Scientist: The target is a DUF448 domain-containing protein from a Clostridiales bacterium, possibly just one domain of it: MTGKKVPMRTCIACRACKEKKDLLRIVKTNEGIVPDASGKLSGRGAYVCYDSVCVAKMKKTKALNRAFSCDVPESVYDGIEEAIKSENKS

The starting binder is a nanobody: QVQLQESGGGLVQPGGSLRLSCAASGLPFSFYKFGWFRQAPGKEREFVAMITSLRLRTDYADSVKGRFTISRDNGKNTVYLQMDSLKPEDTAVYYCAAQSVKPKGPLPYQVGLSWGQGTQVTVSS

Computed backbone of the complex, before any changes:
């Protein structure tokens, strides 16, 4: 029986440690800051729960601005928040 | 301005396979839901498949479940439809559609569905 190390990441809003696959990755690319659902985009990543409460907290505290050391447009925060709400409604 | 360009259609025998592509431009691709619709001669446009932006959840029309697979490559701004086990009933013009998840505020692409021009798929012996 082999042990397997599962990649873990911390939610930027609630600080919960979860498997990487259970968190939304957000990436700063040369072309902007976007969600990276497939995990295939190059760049520095930040992670947040697929939970509207966590996304709202991330938006309120401007957590991505600190994580990426830049001014993150409100439209990025709003886009992620709306997409989470839409997808959580089934 | 949002533009969607489908490709990959053609003539194929029953049981065959095709892969459709939809190249998207003029939009922040990673925030968009995408779908495929089709329209056979004399019929209304019908839903085929969709994929969400964040969780990559998929949904399919019952008539294509198990045979068609939607996917997306956010690095290439492209949506795909892999069509296997094709039947004559699948003959139609296939349209790519994009739906923004509208953030509150003045984004220029805050509209319902945006459509491509379509690509013809013909399944015939």
């Amino acid at each position: 029986m082999t042990g397997k190390k599962v990649p873990m990441r911390t939610c930027i809003a609630c600080r919960a440690c979860k498997e990487k696959k259970d968190l939304l990755r957000i990436v700063k690319t040369n072309e902007g800051i976007v969600p990276d659902a497939s995990g295939k985009l190059s760049g520095r990543g930040a992670y947040v729960c697929y939970d509207s409460v966590c996304v709202a907290k991330m938006k309120k505290t401007k957590a991505l601005n600190r994580a990426f050391s830049c001014d993150v447009p409100e439209s990025v925060y709003d886009g992620i928040e709306e997409a989470i709400k839409s997808e959580n409604k089934s | 301005q949002v533009q969607l360009q489908e490709s990959g259609g053609g003539l194929v025998q029953p049981g065959g396979s095709l892969r459709l592509s939809c190249a998207a431009s003029g939009l922040p691709f990673s925030f968009y839901k995408f779908g495929w619709f089709r329209q056979a001669p004399g019929k209304e446009r019908e839903f085929v498949a969709m994929i969400t932006s964040l969780r990559l959840r998929t949904d399919y029309a019952d008539s294509v479940k198990g045979r068609f697979t939607i996917s997306r490559d956010n690095g290439k701004n492209t949506v795909y439809l892999q069509m296997d086990s094709l039947k004559p009933e699948d003959t139609a013009v296939y349209y790519c559609a994009a739906q923004s998840v509208k953030p509150k505020g003045p984004l220029p692409y805050q509209v319902g569905l945006s459509w491509g021009q379509g690509t013809q798929v013909t399944v015939s012996s």

Where do they meet?

Colleague: Numbering each chain sequentially, the nanobody lies against the target's helical stretch from S75 to E87, strand residues L24 and I33 to P35, and loop residues including A37, Y50 and K89. These complexes are models, and every binding outcome is a prediction drawn from them.

Scientist: The first trial is L54Q+K102R. In CDR2, L54 nestles among the target's L24, P35, A83, I84 and E87, while K102 in CDR3 grazes E82. What happens?

Colleague: It ranks far worse than the start, our initial reference, and cannot be placed reliably. A polar amide probably suits that largely hydrophobic pocket poorly, though K102R may contribute.

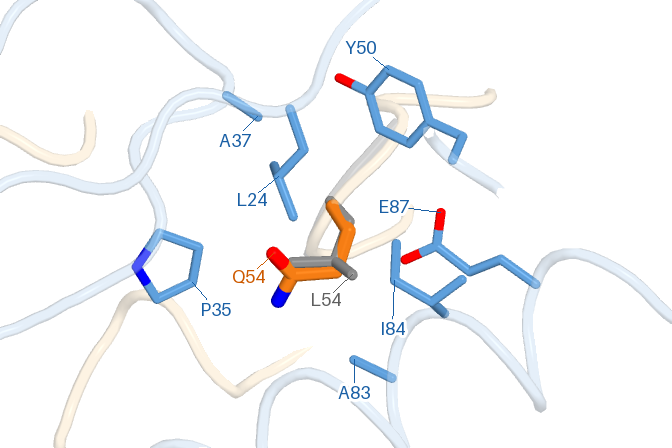
L54Q near target L24, P35, A83 and I84, with the old side chain gray, the new one orange and target residues blue. In every panel, a dashed line is a polar contact in that particular model; the discussion ignores those that don't recur across predictions.

Scientist: What about P103V? This CDR3 proline only brushes the target's D78 and E82.

Colleague: It is a better predicted binder and becomes the reference. Valine makes no consistent contact, so the contacts don't explain the gain. Removing proline's rigid ring may let the loop settle differently.

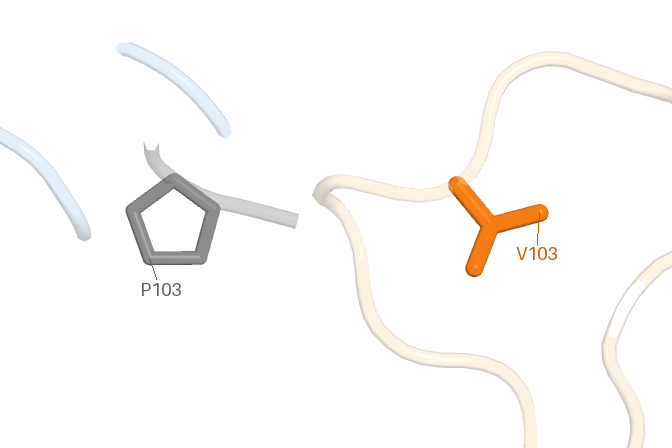
P103V, with the old binder overlaid on the new pose and no target residue close enough to draw.

Scientist: And T52L? In CDR2, T52 touches the target's E87 and hydrogen-bonds to it.

Colleague: That ranks lower. Leucine still touches E87 but has no hydroxyl to offer the carboxylate, which likely accounts for the drop.

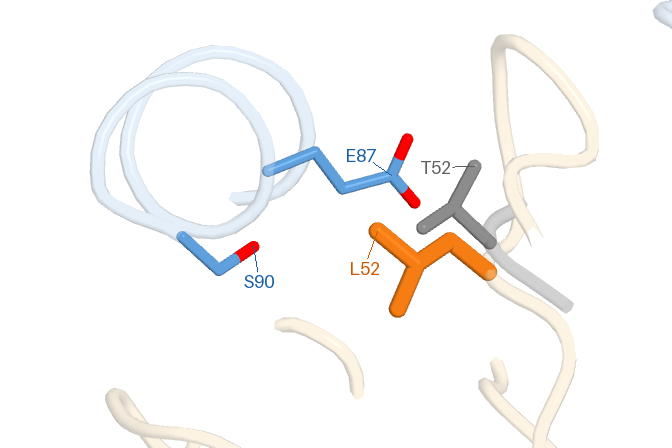
T52L beside target E87 and S90.

Scientist: In CDR1, S30 rests on the target's P35 and hydrogen-bonds to its backbone. How does S30Q fare?

Colleague: About the same as the reference, which stays. Glutamine loses the bond but lies against V34 and P35, suggesting the bond is dispensable.

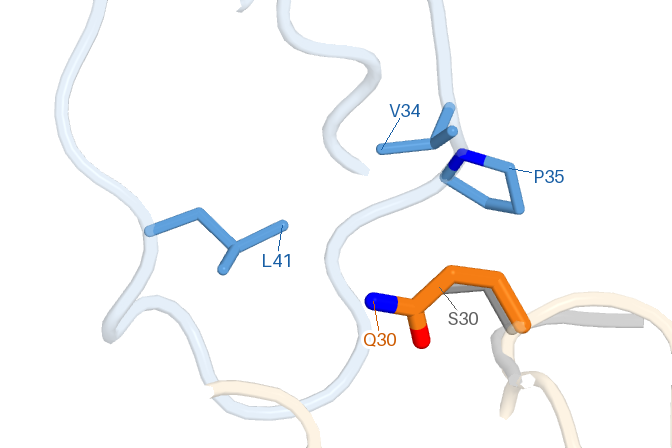
S30Q with target V34, P35 and L41.

Scientist: K33E reverses a charge in CDR1, where the lysine hydrogen-bonds to the target's S86. Does that matter?

Colleague: The ranking is essentially unchanged, so it isn't kept. Glutamate forms a salt bridge with the target's K89, but CDR2 contacts shift and S53 loses a backbone bond to E87, perhaps cancelling any benefit.

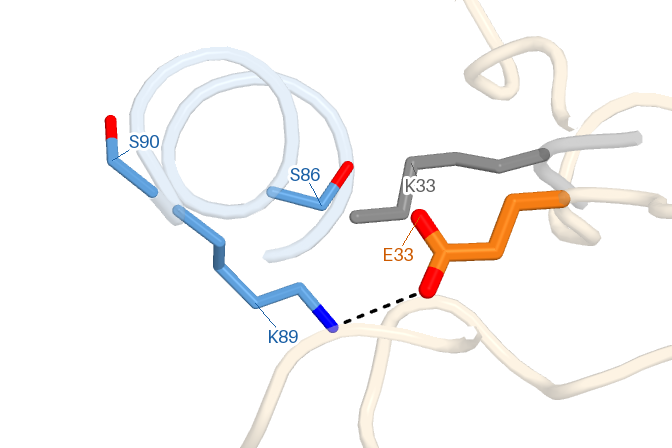
K33E near target S86, K89 and S90.

Scientist: Take K33E+Y109G. K33 has that bond to S86, and Y109 in CDR3 has no regular contact with the target.

Colleague: The pair is computed to be unfavorable. E33 bonds to S86, and G109 stays out of contact. Since K33E alone is neutral, Y109G is the likelier cause, possibly because the tyrosine supports the loop's shape.

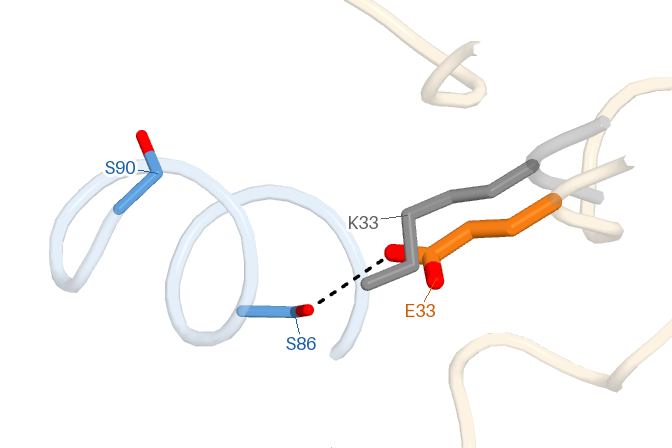
K33E beside target S86 and S90.

Scientist: And K33E+R55G? K33 again starts bonded to S86. R55 in CDR2 leans on the target's Y50 and E87, with a backbone bond to E87.

Colleague: This ranks far higher, and both substitutions enter the reference. E33 and G55 make only faint contacts, but the binder's S30 and F31 gain contact with V34, and L56 with Y50. Given K33E's neutrality alone, R55G probably drives this, at least alongside E33. Glycine may let CDR2 turn more easily and seat its neighbors.

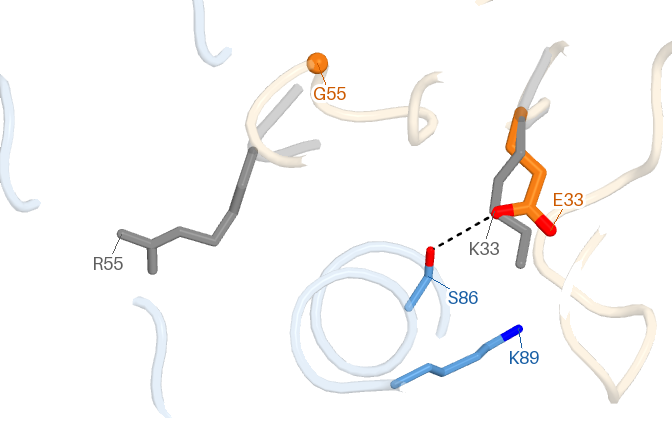
K33E+R55G with target S86 and K89, the old binder overlaid on the new pose.

Scientist: Next is E33L+L54I. E33 lightly touches the target's S86 and K89, and L54 fills its pocket.

Colleague: It is a poorer predicted binder. L33 only skims S86. I54 stays in the pocket but trades P35 for Y50, while the binder's L56 loses its side-chain contacts with A37 and E87. Either isoleucine's different branching or the lost charge could be responsible.

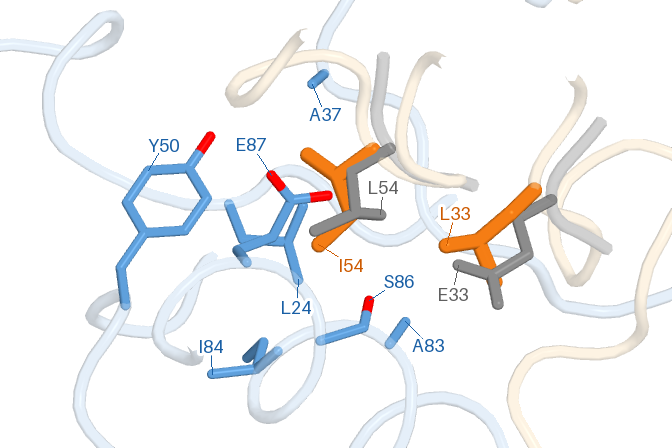
E33L+L54I among target residues including L24, Y50, I84 and S86.

Scientist: How about F31Y+L56V? F31 in CDR1 covers the target's V34, P35, G79 and I80, and L56 in CDR2 spans A37, Y50 and E87.

Colleague: That ranks much worse. Y31 hydrogen-bonds to the backbone of the target's I33 but loses V34 and I80, and the shorter V56 no longer reaches A37. Both give up hydrophobic contact, which the new bond apparently can't repay.

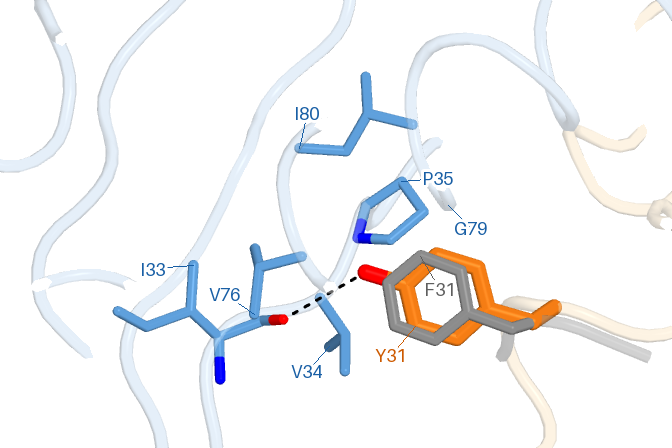
F31Y with target residues including I33, V34, P35 and I80.

Scientist: What of L54D+G105R? L54 occupies the pocket, and G105 in CDR3 just grazes the target's K89.

Colleague: It is computed to be strongly unfavorable, with no dependable binding arrangement. Burying a carboxylate among hydrophobic residues and beside E87 should be costly, though arginine near K89 could hurt too.

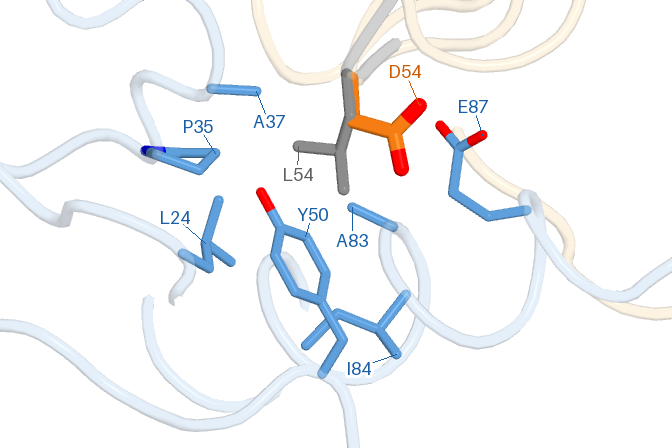
L54D near target L24, A83, I84 and E87, with the variant overlaid on the earlier pose.

Scientist: And L54F+G55N? That changes the pocket leucine and the adjacent glycine, which has only slight contact with the target's E87.

Colleague: It ranks far lower, and its placement is uncertain. The ring may be too bulky for the pocket, or asparagine may restrict the turn. This trial can't separate them.

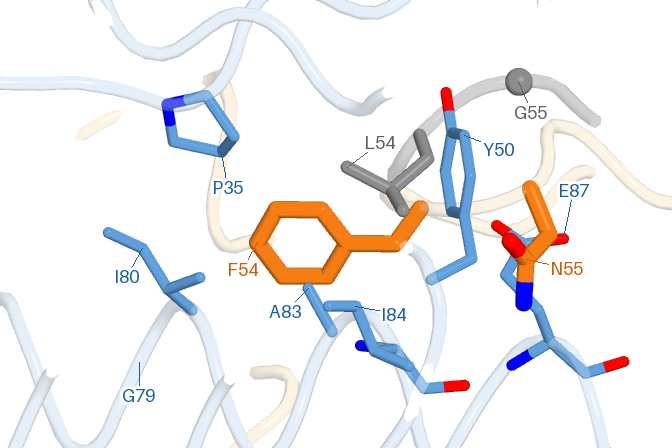
L54F+G55N near target P35, Y50, I84 and E87, with the variant overlaid on the earlier pose.

Scientist: In CDR2, R57 hydrogen-bonds to the backbone of the target's S86, and its own backbone bonds to E87. What does R57L do?

Colleague: It makes a poorer predicted binder. Leucine touches E87, but both bonds go. Arginine can donate hydrogen bonds to exposed carbonyls at a helix end, which a hydrocarbon side chain cannot do.

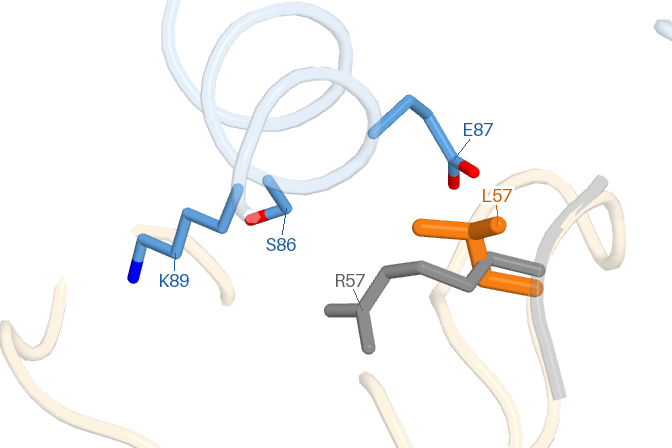
R57L beside target S86, E87 and K89.

Scientist: What about S30A? The serine now lies against the target's V34 and P35, without its original hydrogen bond.

Colleague: Alanine ranks better and joins the reference. It touches the same residues, so the contacts alone give no explanation. A methyl may suit this nonpolar patch better than the polar groups of serine or glutamine.

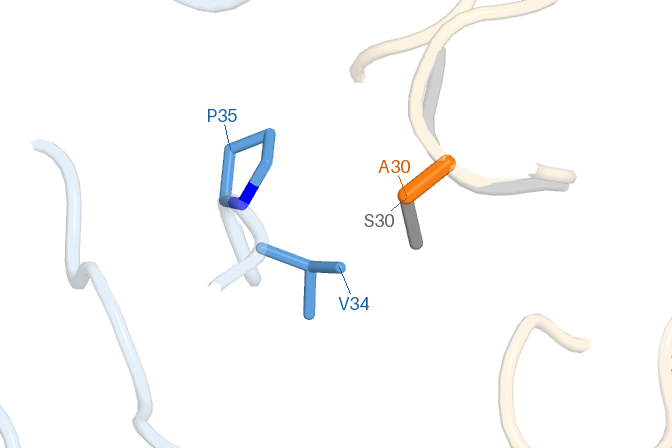
S30A against target V34 and P35.

Scientist: And L56W, replacing the leucine that spans the target's A37, Y50 and E87?

Colleague: It is a much poorer predicted binder. Tryptophan hydrogen-bonds to Y50 and still touches E87, but loses A37. The large ring probably can't settle where leucine does.

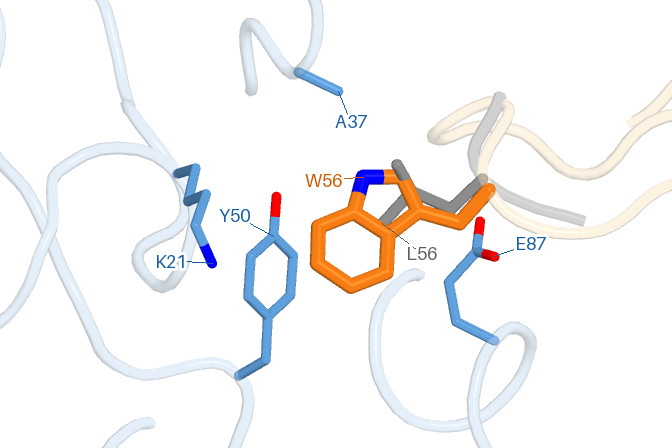
L56W with target K21, A37, Y50 and E87.

Scientist: How does R57G do? The arginine now bonds to the target's backbone at S86, E87 and K89, and keeps its own backbone bond to E87.

Colleague: It ranks worse. Only glycine's backbone bond to E87 remains. As with leucine, losing the side-chain hydrogen bonds is the likely cost.

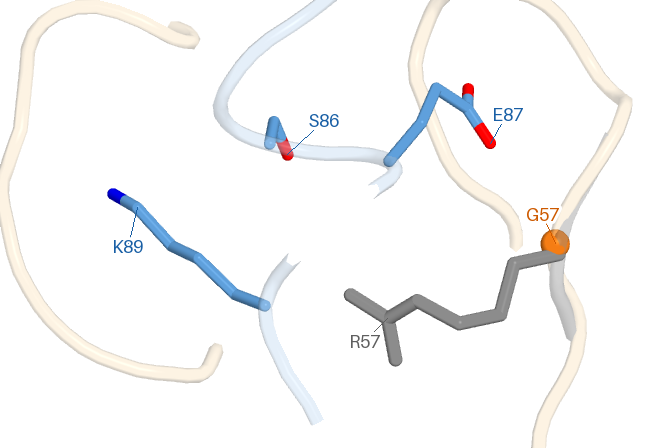
R57G near target S86, E87 and K89.

Scientist: And R57P, replacing the same arginine with the same bonds?

Colleague: Proline is computed to be highly unfavorable, and no trustworthy complex emerges. It lacks both the arginine's side-chain donors and a backbone NH, and its ring may also distort CDR2.

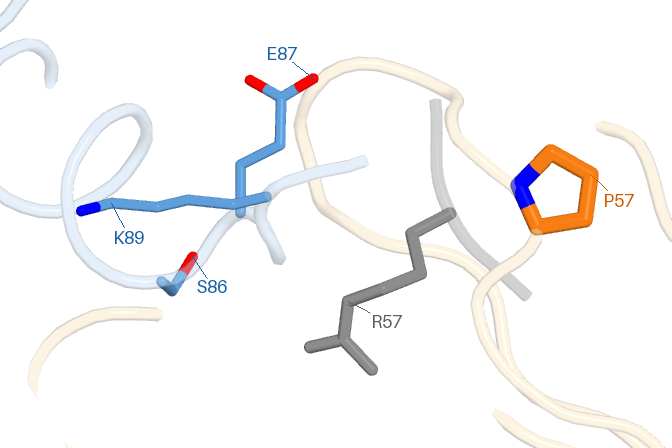
R57P near target S86, E87 and K89.

Scientist: Consider S53L+V101I. S53 in CDR2 skims the target's A83 and S86, and V101 in CDR3 sits against E82 and A83.

Colleague: Together they rank much lower. L53 contacts A83, and I101 touches G79 and E82. Meanwhile the binder's F31 loses I80, L54 loses I84 and K102 loses E82. The added bulk may prop the binder off the helix, though neither substitution is isolated.

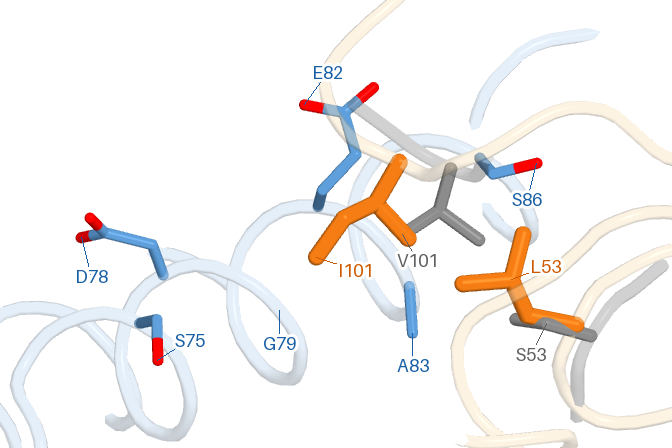
S53L+V101I along target residues including G79, E82, A83 and S86.

Scientist: What about L56I, again at the leucine touching the target's A37, Y50 and E87?

Colleague: It ranks level with the reference and isn't adopted. Isoleucine keeps all those contacts, including A37, which valine and tryptophan lose. A medium aliphatic side chain seems to fit here.

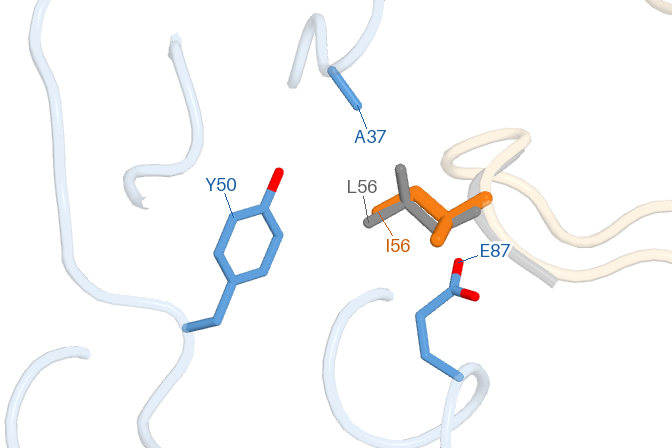
L56I against target A37, Y50 and E87.

Scientist: Which design is best overall?

Colleague: The one carrying S30A+K33E+R55G+P103V. It is a far better predicted binder than the start, with a confidently modeled interface in which E33 forms a salt bridge with the target's K89 and V103's backbone bonds to that same lysine.

Its sequence is: QVQLQESGGGLVQPGGSLRLSCAASGLPFAFYEFGWFRQAPGKEREFVAMITSLGLRTDYADSVKGRFTISRDNGKNTVYLQMDSLKPEDTAVYYCAAQSVKVKGPLPYQVGLSWGQGTQVTVSS

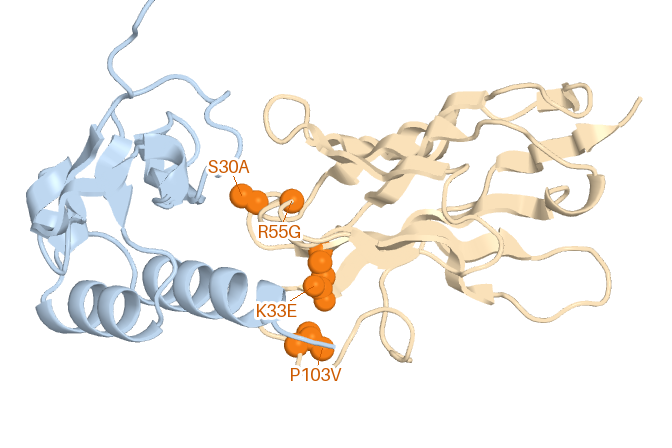
The final complex, with the target pale blue, the binder pale orange and the side chains that differ from the start as orange spheres.

Scientist: So what does this target want from a binder?

Colleague: The predictions favor a close-fitting hydrophobic center. Binder L54 fills the pocket around target L24, P35, A83 and I84, F31 covers V34 and I80, A30 lies on V34 and P35, and leucine or isoleucine at 56 reaches A37 and Y50. Beside these, they favor hydrogen-bond donors, with T52 facing target E87 and R57 facing the backbone at the helix end. Glycine at 55 and valine at 103 appear to help through loop shape, while position 33 accepts either lysine or glutamate.

They disfavor tryptophan at 56 and the loss of donors at 52 or 57, especially proline at 57. Judging only from paired substitutions, they also argue against replacing F31, L54 or Y109, and against enlarging S53 and V101 together.